# Design review: a three-helix minibinder against a Rhizobium peptidoglycan hydrolase-like protein

The target is a peptidoglycan hydrolase-like protein with a peptidoglycan-binding domain, from Rhizobium; the sequence used may be one domain of it.

Target sequence: MTLDESNQIIVNAFKNNKFGVSPTSTRGAVQNFSKKHGLEGAEFTEALASAIASGLIAPMADSALTIRNAGRAMLPAR

Starting binder, 82 residues: PSAAERRELMRLLKDTLKFLKKLDKKGKKLTKEDVKEGQRRLQYIGDKFTDYTAKEKKILKKIIKLLNKIMEMYEQIEKENQ

The structures and the binding effects described here were all computed by a prediction model; they are reasonable guesses, and nothing was measured.

Trial 1. The mutation was L42T, in helix 2 of the binder, made on the starting design. The grip of the L42T variant on the target was predicted to loosen greatly. L42 had rested against P23, T24 and M60 of the target, and the threonine kept only P23. Nearby, the binder's D47 lost its packing on N69 and its hydrogen bond to that residue's backbone. Threonine is smaller and more polar than leucine, so it probably filled this largely nonpolar spot poorly. The starting design stayed the best so far.

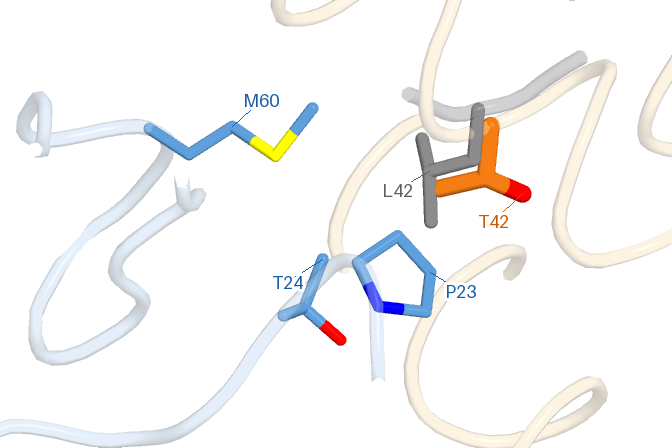
L42T, with the old side chain in gray, the new one in orange and target residues P23, T24 and M60 in blue. The close-ups each come from a single predicted structure, whose polar contacts are dashed; some don't hold up in repeat predictions, and the text doesn't count them.

Trial 2. The mutation was E78Q, near the end of helix 3. Taken alone, the E78Q variant may well bind the target far less tightly than the best design so far, by the model's estimate. E78 had formed a salt bridge with the target's K18, and Q78 made no steady contact with the target at all. Elsewhere the binder's Q43 gained packing on I67 and a hydrogen bond to its backbone, while L42 lost P23. The likely reason is charge: glutamine is nearly the same size as glutamate but has no negative charge to pair with a lysine. The mutation was dropped.

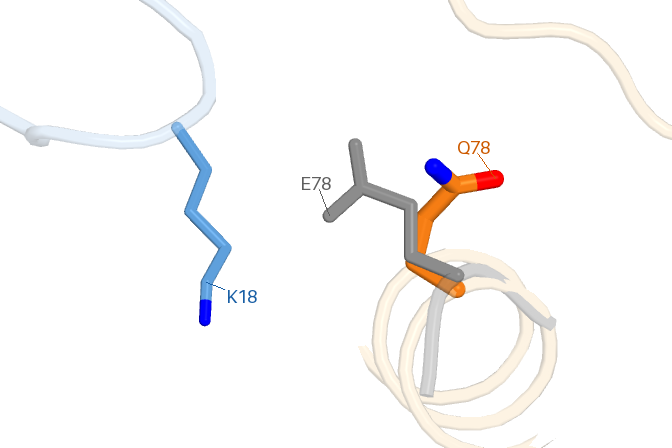
E78Q beside target residue K18.

Trial 3. The mutation was D47R, at the end of helix 2. Swapped into the best design so far, the D47R change was predicted to impair binding to the target severely. D47 had been one of the busiest residues in the interface. Its backbone hydrogen-bonded to R68, and its side chain hydrogen-bonded to N69 and to the backbone of N69. For R47 the model gave no pose reliable enough to read contacts from. Replacing a negative side chain with a positive one next to the target's R68 probably brought repulsion. D47 was kept.

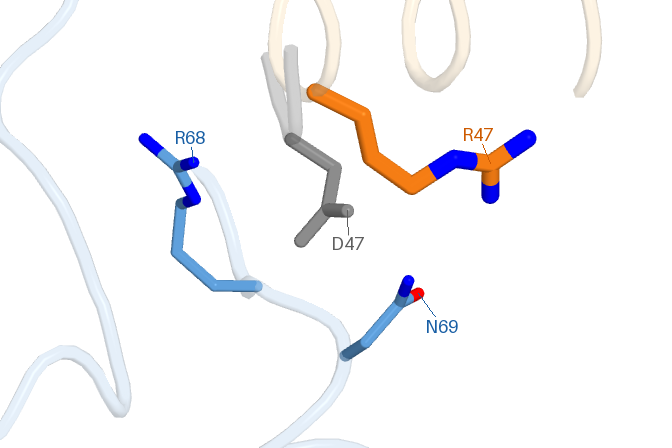
D47R, with target residues R68 and N69.

Trial 4. The mutation was Q39M, in helix 2, one turn before L42. The predicted outcome of Q39M for engagement of the target was an improvement. Both side chains packed on the same two target residues, F19 and P23, so the gain did not come from reaching anything new; L42 even lost its contact with P23. A plausible reason is that methionine, being nonpolar, suits a phenylalanine and a proline better than glutamine's polar amide does. Q39M was carried forward, and the design containing it became the best so far.

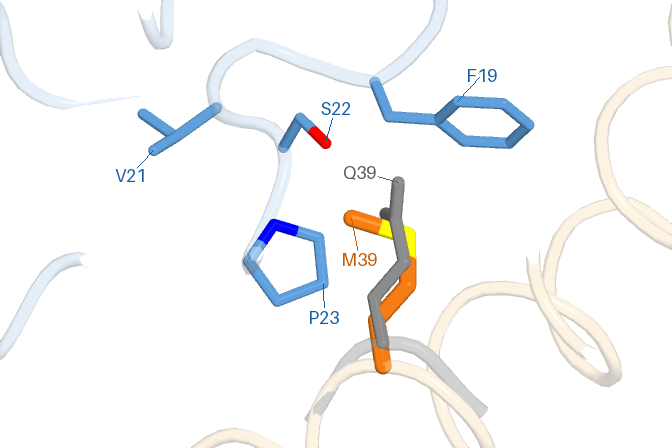
Q39M, with target residues F19, V21, S22 and P23.

Trial 5. Two mutations were made together: K32L, in helix 2, and L60W, in helix 3. Binding with K32L and L60W was predicted to worsen greatly. L32 still packed on F19 but lost the hydrogen bond that K32 had made to the backbone of K18, which a leucine side chain cannot form. W60 still packed on M60, as L60 had. Around them, L42 gained P23 but lost T24 and M60, D47 lost its packing on R68, I64 gained T24, and E75 gained F19. The trial cannot say which mutation did the harm. Neither was kept.

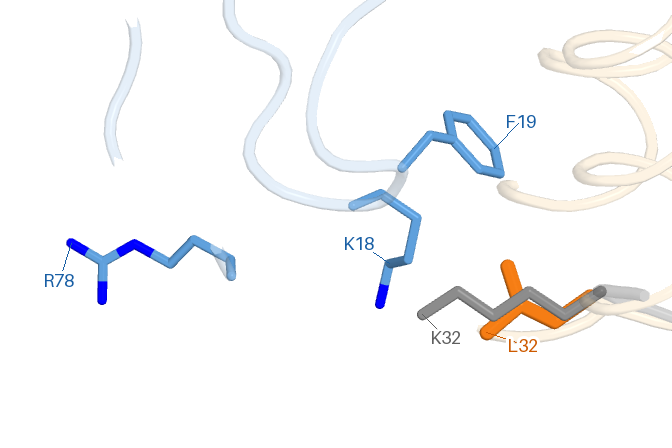
K32L, from the paired trial with L60W, with target residues K18, F19 and R78.

Trial 6. The mutation was I64F, in helix 3. The predicted affinity of the I64F variant, set against the best design so far, came out behind. On contacts alone this is surprising: I64 had packed on M60, whereas F64 reached T24, M60 and A64, and L42 regained P23. The one recorded loss was the hydrogen bond from D47 to N69. The larger aromatic ring may have been accommodated only at a cost to its surroundings, but the contacts do not settle it. I64 was kept.

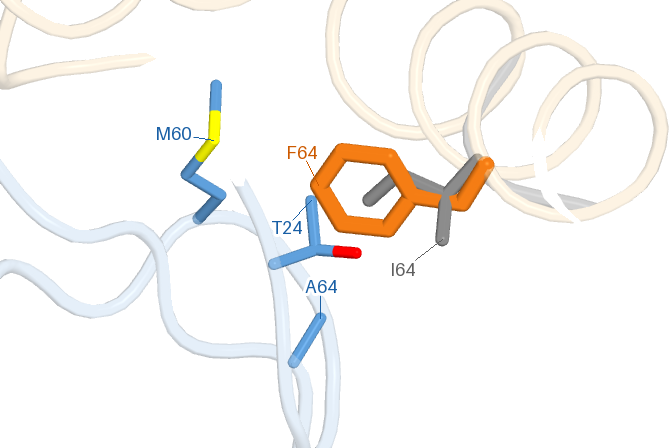
I64F, with target residues T24, M60 and A64.

Trial 7. The mutation was L60A, in helix 3, at a position already changed once as part of a pair. The grip of the L60A variant on the target was predicted to tighten. A60 still packed on M60, even with a much smaller side chain. L42 regained P23 and I64 gained T24. D47 exchanged a salt bridge with R72 for one with R68, while the backbone of G46 lost its hydrogen bond to R68. The smaller side chain may have relieved crowding and let its neighbors settle closer. L60A joined Q39M in the best design so far.

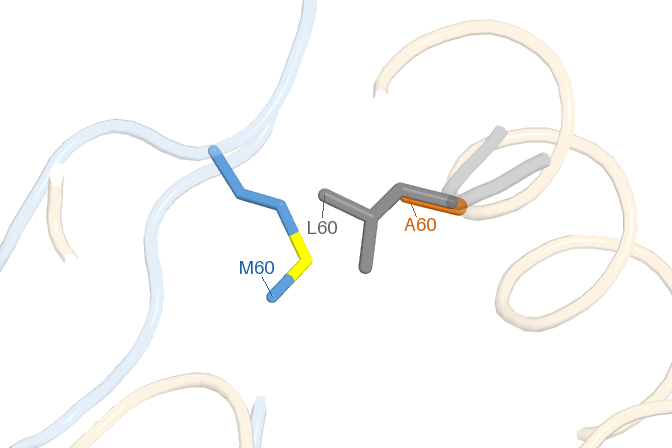
L60A beside target residue M60.

Trial 8. The mutation was K55E, near the start of helix 3. Taken alone, the K55E variant may well bind the target as tightly as the best design so far, according to the model. Neither the lysine nor the glutamate made a steady contact with the target. Even a full reversal of charge seems to matter little at a position that does not touch the partner. With nothing gained, K55 stayed.

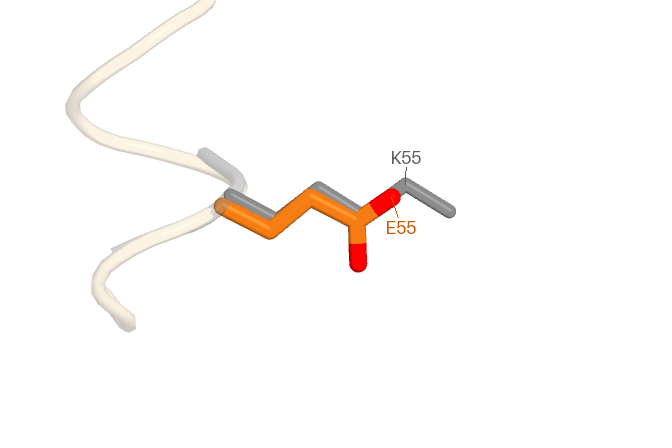
K55E, with no target residue close enough to be drawn.

Trial 9. The mutation was Y52L, in the loop between helices 2 and 3. Swapped into the best design so far, the Y52L change was predicted to impair binding to the target severely. Y52 had packed on M60, and L52 made only marginal contact with it. I64 picked up M60, but L42 lost it, and T50 in the same loop lost R68. Leucine lacks the size and the aromatic ring of tyrosine, which probably left M60 poorly covered. Y52 was kept.

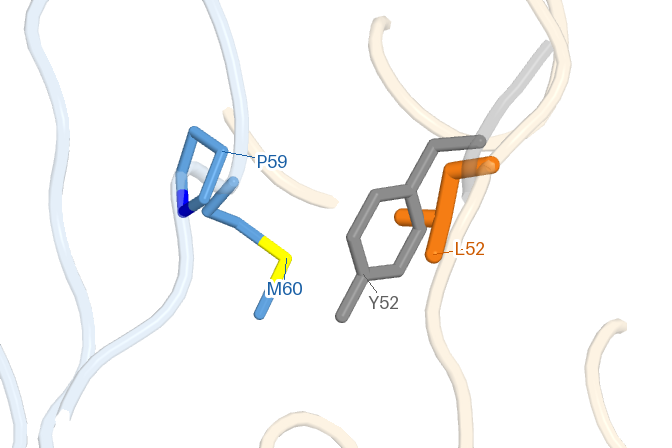
Y52L, with target residues P59 and M60.

Trial 10. Two mutations were made together: Q43D, in helix 2, and T50E, in the loop. The predicted outcome of Q43D and T50E for engagement of the target was a heavy loss. D43 formed a salt bridge with R72 but gave up the hydrogen bond Q43 had made to N69. E50 lost the packing of T50 on A58 and R68. L42 also lost T24 and M60, and the backbone of D47 lost its hydrogen bond to R68. New packing by K32 on K18, K36 on F19 and I45 on T66 did not make up for this. The new salt bridge was evidently not enough, though the two mutations cannot be judged separately. Both were dropped.

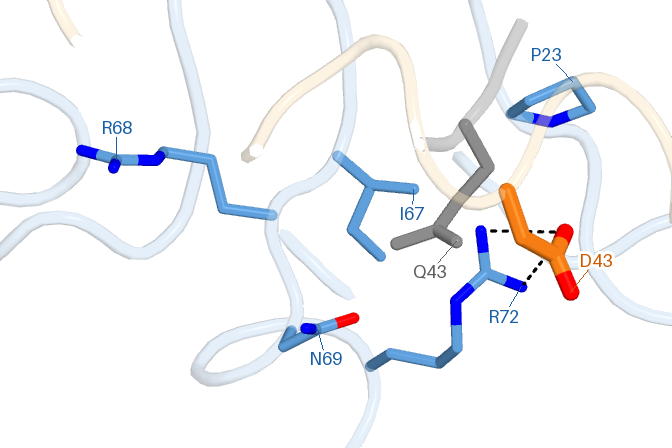
Q43D, from the paired trial with T50E, with target residues P23, I67, R68, N69 and R72.

Trial 11. Two mutations were made together: Q43E, in helix 2, and K57L, in helix 3. Binding with Q43E and K57L was predicted to worsen greatly. E43 formed a salt bridge with R72 and packed on I67, but the hydrogen bond to N69 was again lost. L57 kept the contact of K57 with A61 and added M60, while L42 lost P23. The missing hydrogen bond may be part of the reason, but the pairing leaves the blame open. Neither mutation was kept.

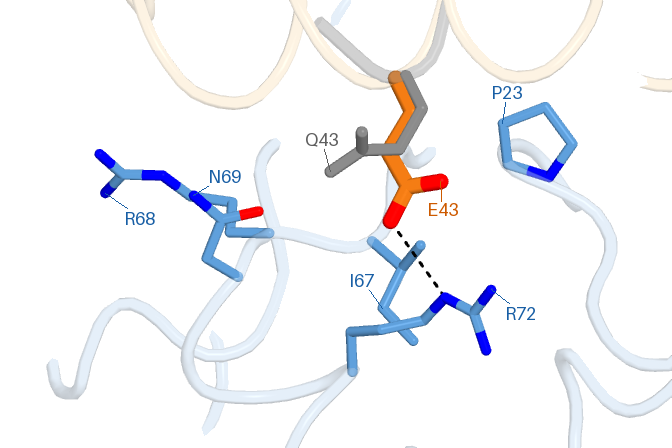
Q43E, from the paired trial with K57L, with target residues P23, I67, R68, N69 and R72.

Trial 12. Two mutations were made together: I70L and M71E, neighbors in helix 3. The predicted affinity of the I70L and M71E variant, set against the best design so far, came out ahead. Position 70 made no steady contact with the target before or after, and position 71 packed on F19 both as methionine and as glutamate. The contacts therefore do not explain the gain, and it cannot be assigned to either mutation. Both were carried forward, alongside Q39M and L60A.

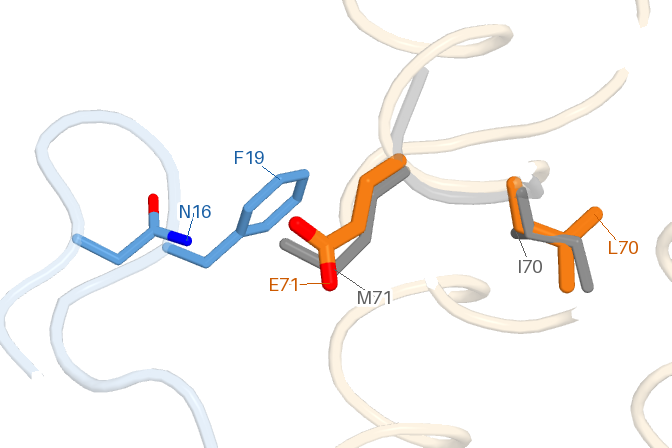
M71E and I70L, with target residues N16 and F19.

Trial 13. The mutation was I45E, in helix 2. The grip of the I45E variant on the target was predicted to loosen greatly. I45 had only grazed M60, and E45 only grazed N69, so the direct contacts were slight in both cases. The clearer change was in the loop, where T50 lost its packing on both A58 and R68. Exchanging a nonpolar side chain for a charged one may have disturbed how this part of the binder sits. I45 was kept.

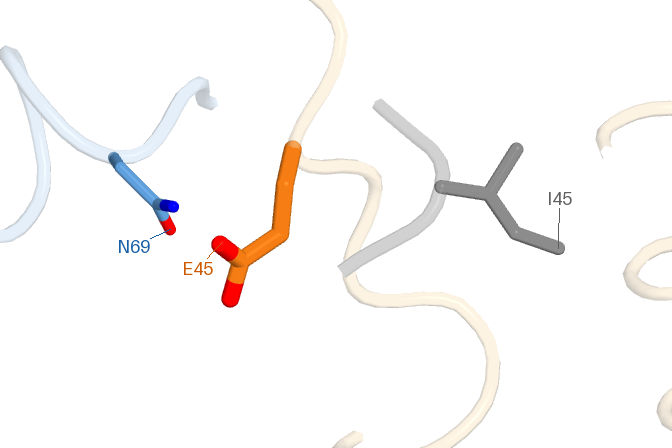
I45E beside target residue N69, with the old binder laid onto the new pose.

Trial 14. The mutation was G46A, in helix 2, next to D47. Taken alone, the G46A variant may well bind the target less tightly than the best design so far, in the model's view. A46 itself gained contacts: packing on T66 and a backbone hydrogen bond to R68. Its neighbors were rearranged, however. Q43 gave up its hydrogen bond to N69 for one to R72 and packed on P23, while D47 lost its packing on R68 and moved its salt bridge from R68 to R72. Even one added methyl group may be too much where the chains run this close. G46 was kept.

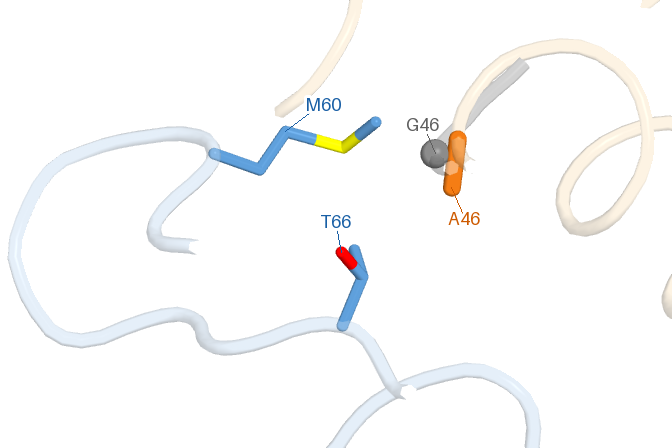
G46A, with target residues M60 and T66.

Trial 15. The mutation was L42H, at the position tested first. Swapped into the best design so far, the L42H change was predicted to impair binding to the target severely. H42 still packed on P23 and M60, and it exchanged the packing of L42 on T24 for a hydrogen bond. That bond did not rescue the design. As with threonine, a more polar side chain was probably a poor substitute for leucine here. L42 was kept.

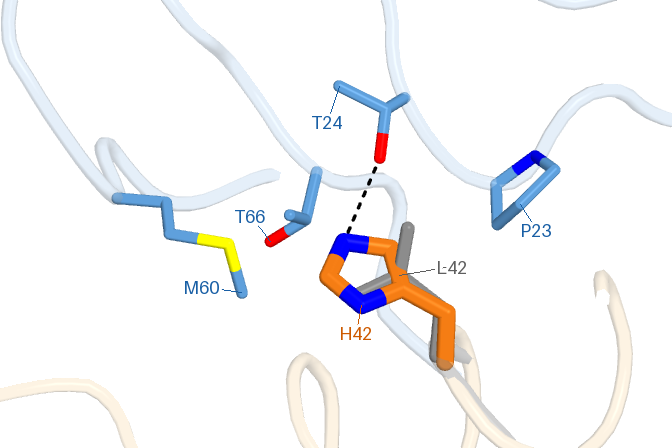
L42H, with target residues P23, T24, M60 and T66.

Trial 16. Two mutations were made together: V35Y, in helix 2, and K61R, in helix 3. The predicted outcome of V35Y and K61R for engagement of the target was a loss. Y35 still packed on F19, and R61 kept the salt bridge with D62 but lost A61. K32 lost its hydrogen bond to the backbone of K18, and I64 lost T24. New hydrogen bonds from Q43 to R72 and from E71 to N16 did not compensate. The larger side chains may have displaced their neighbors, but the two effects cannot be separated. Neither was kept.

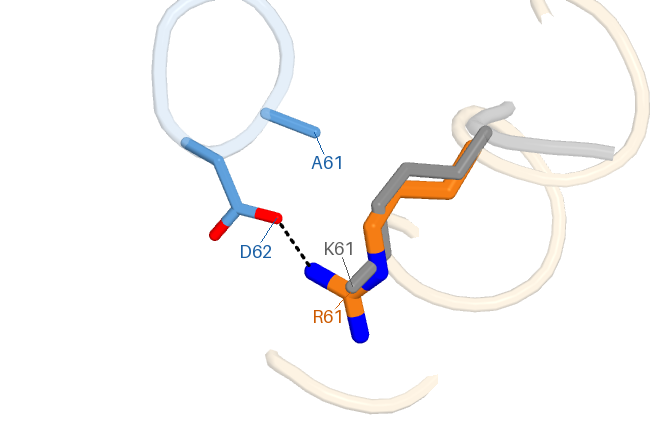
K61R, from the paired trial with V35Y, with target residues A61 and D62.

The overall best is therefore the design from trial 12, which carries Q39M, L60A, I70L and M71E. It is predicted to bind far better than the starting design.

Final binder: PSAAERRELMRLLKDTLKFLKKLDKKGKKLTKEDVKEGMRRLQYIGDKFTDYTAKEKKIAKKIIKLLNKLEEMYEQIEKENQ

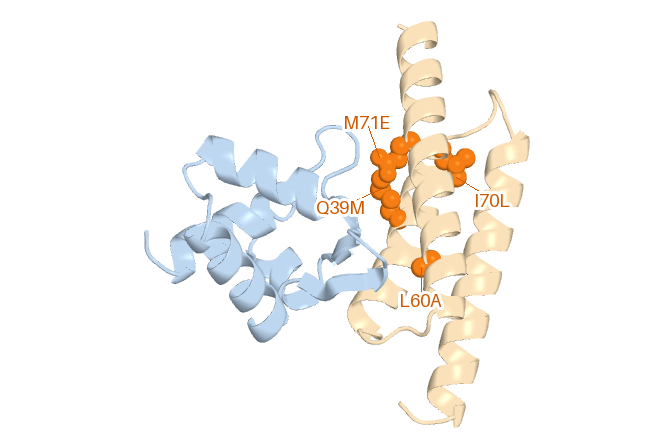
The whole final complex, with the target in pale blue, the binder in pale orange and the side chains that differ from the start as orange spheres.

What this target wants from a binder, as far as the predictions go, is a nonpolar center with well-placed charges around it. Position 42 carries much of that center, against P23, T24 and M60. The predictions favor leucine there and count heavily against threonine and histidine. Position 39 favors nonpolar methionine over glutamine against F19 and P23, and position 52 favors tyrosine over leucine against M60. Size needs care in helix 3: alanine was preferred to leucine at 60, and isoleucine to phenylalanine at 64.

At the edges, the predictions favor a negative charge at 78 to pair with K18, and aspartate at 47 for R68 and N69. At 43, glutamine looks the safer choice, since both acidic replacements lost the hydrogen bond to N69, though each was tested alongside another mutation. Glycine at 46 and a nonpolar residue at 45 are also favored, even though they touch the target only lightly.

Some positions remain uncertain. K32, V35, T50, K57 and K61 all make contacts worth keeping, but they were changed only in pairs. The gain from I70L with M71E is likewise shared and unexplained. Position 55 seems free to vary. The things to avoid are polar side chains in the nonpolar center, lost or reversed charge at 47 and 78, and added bulk where the helices already sit close to the target.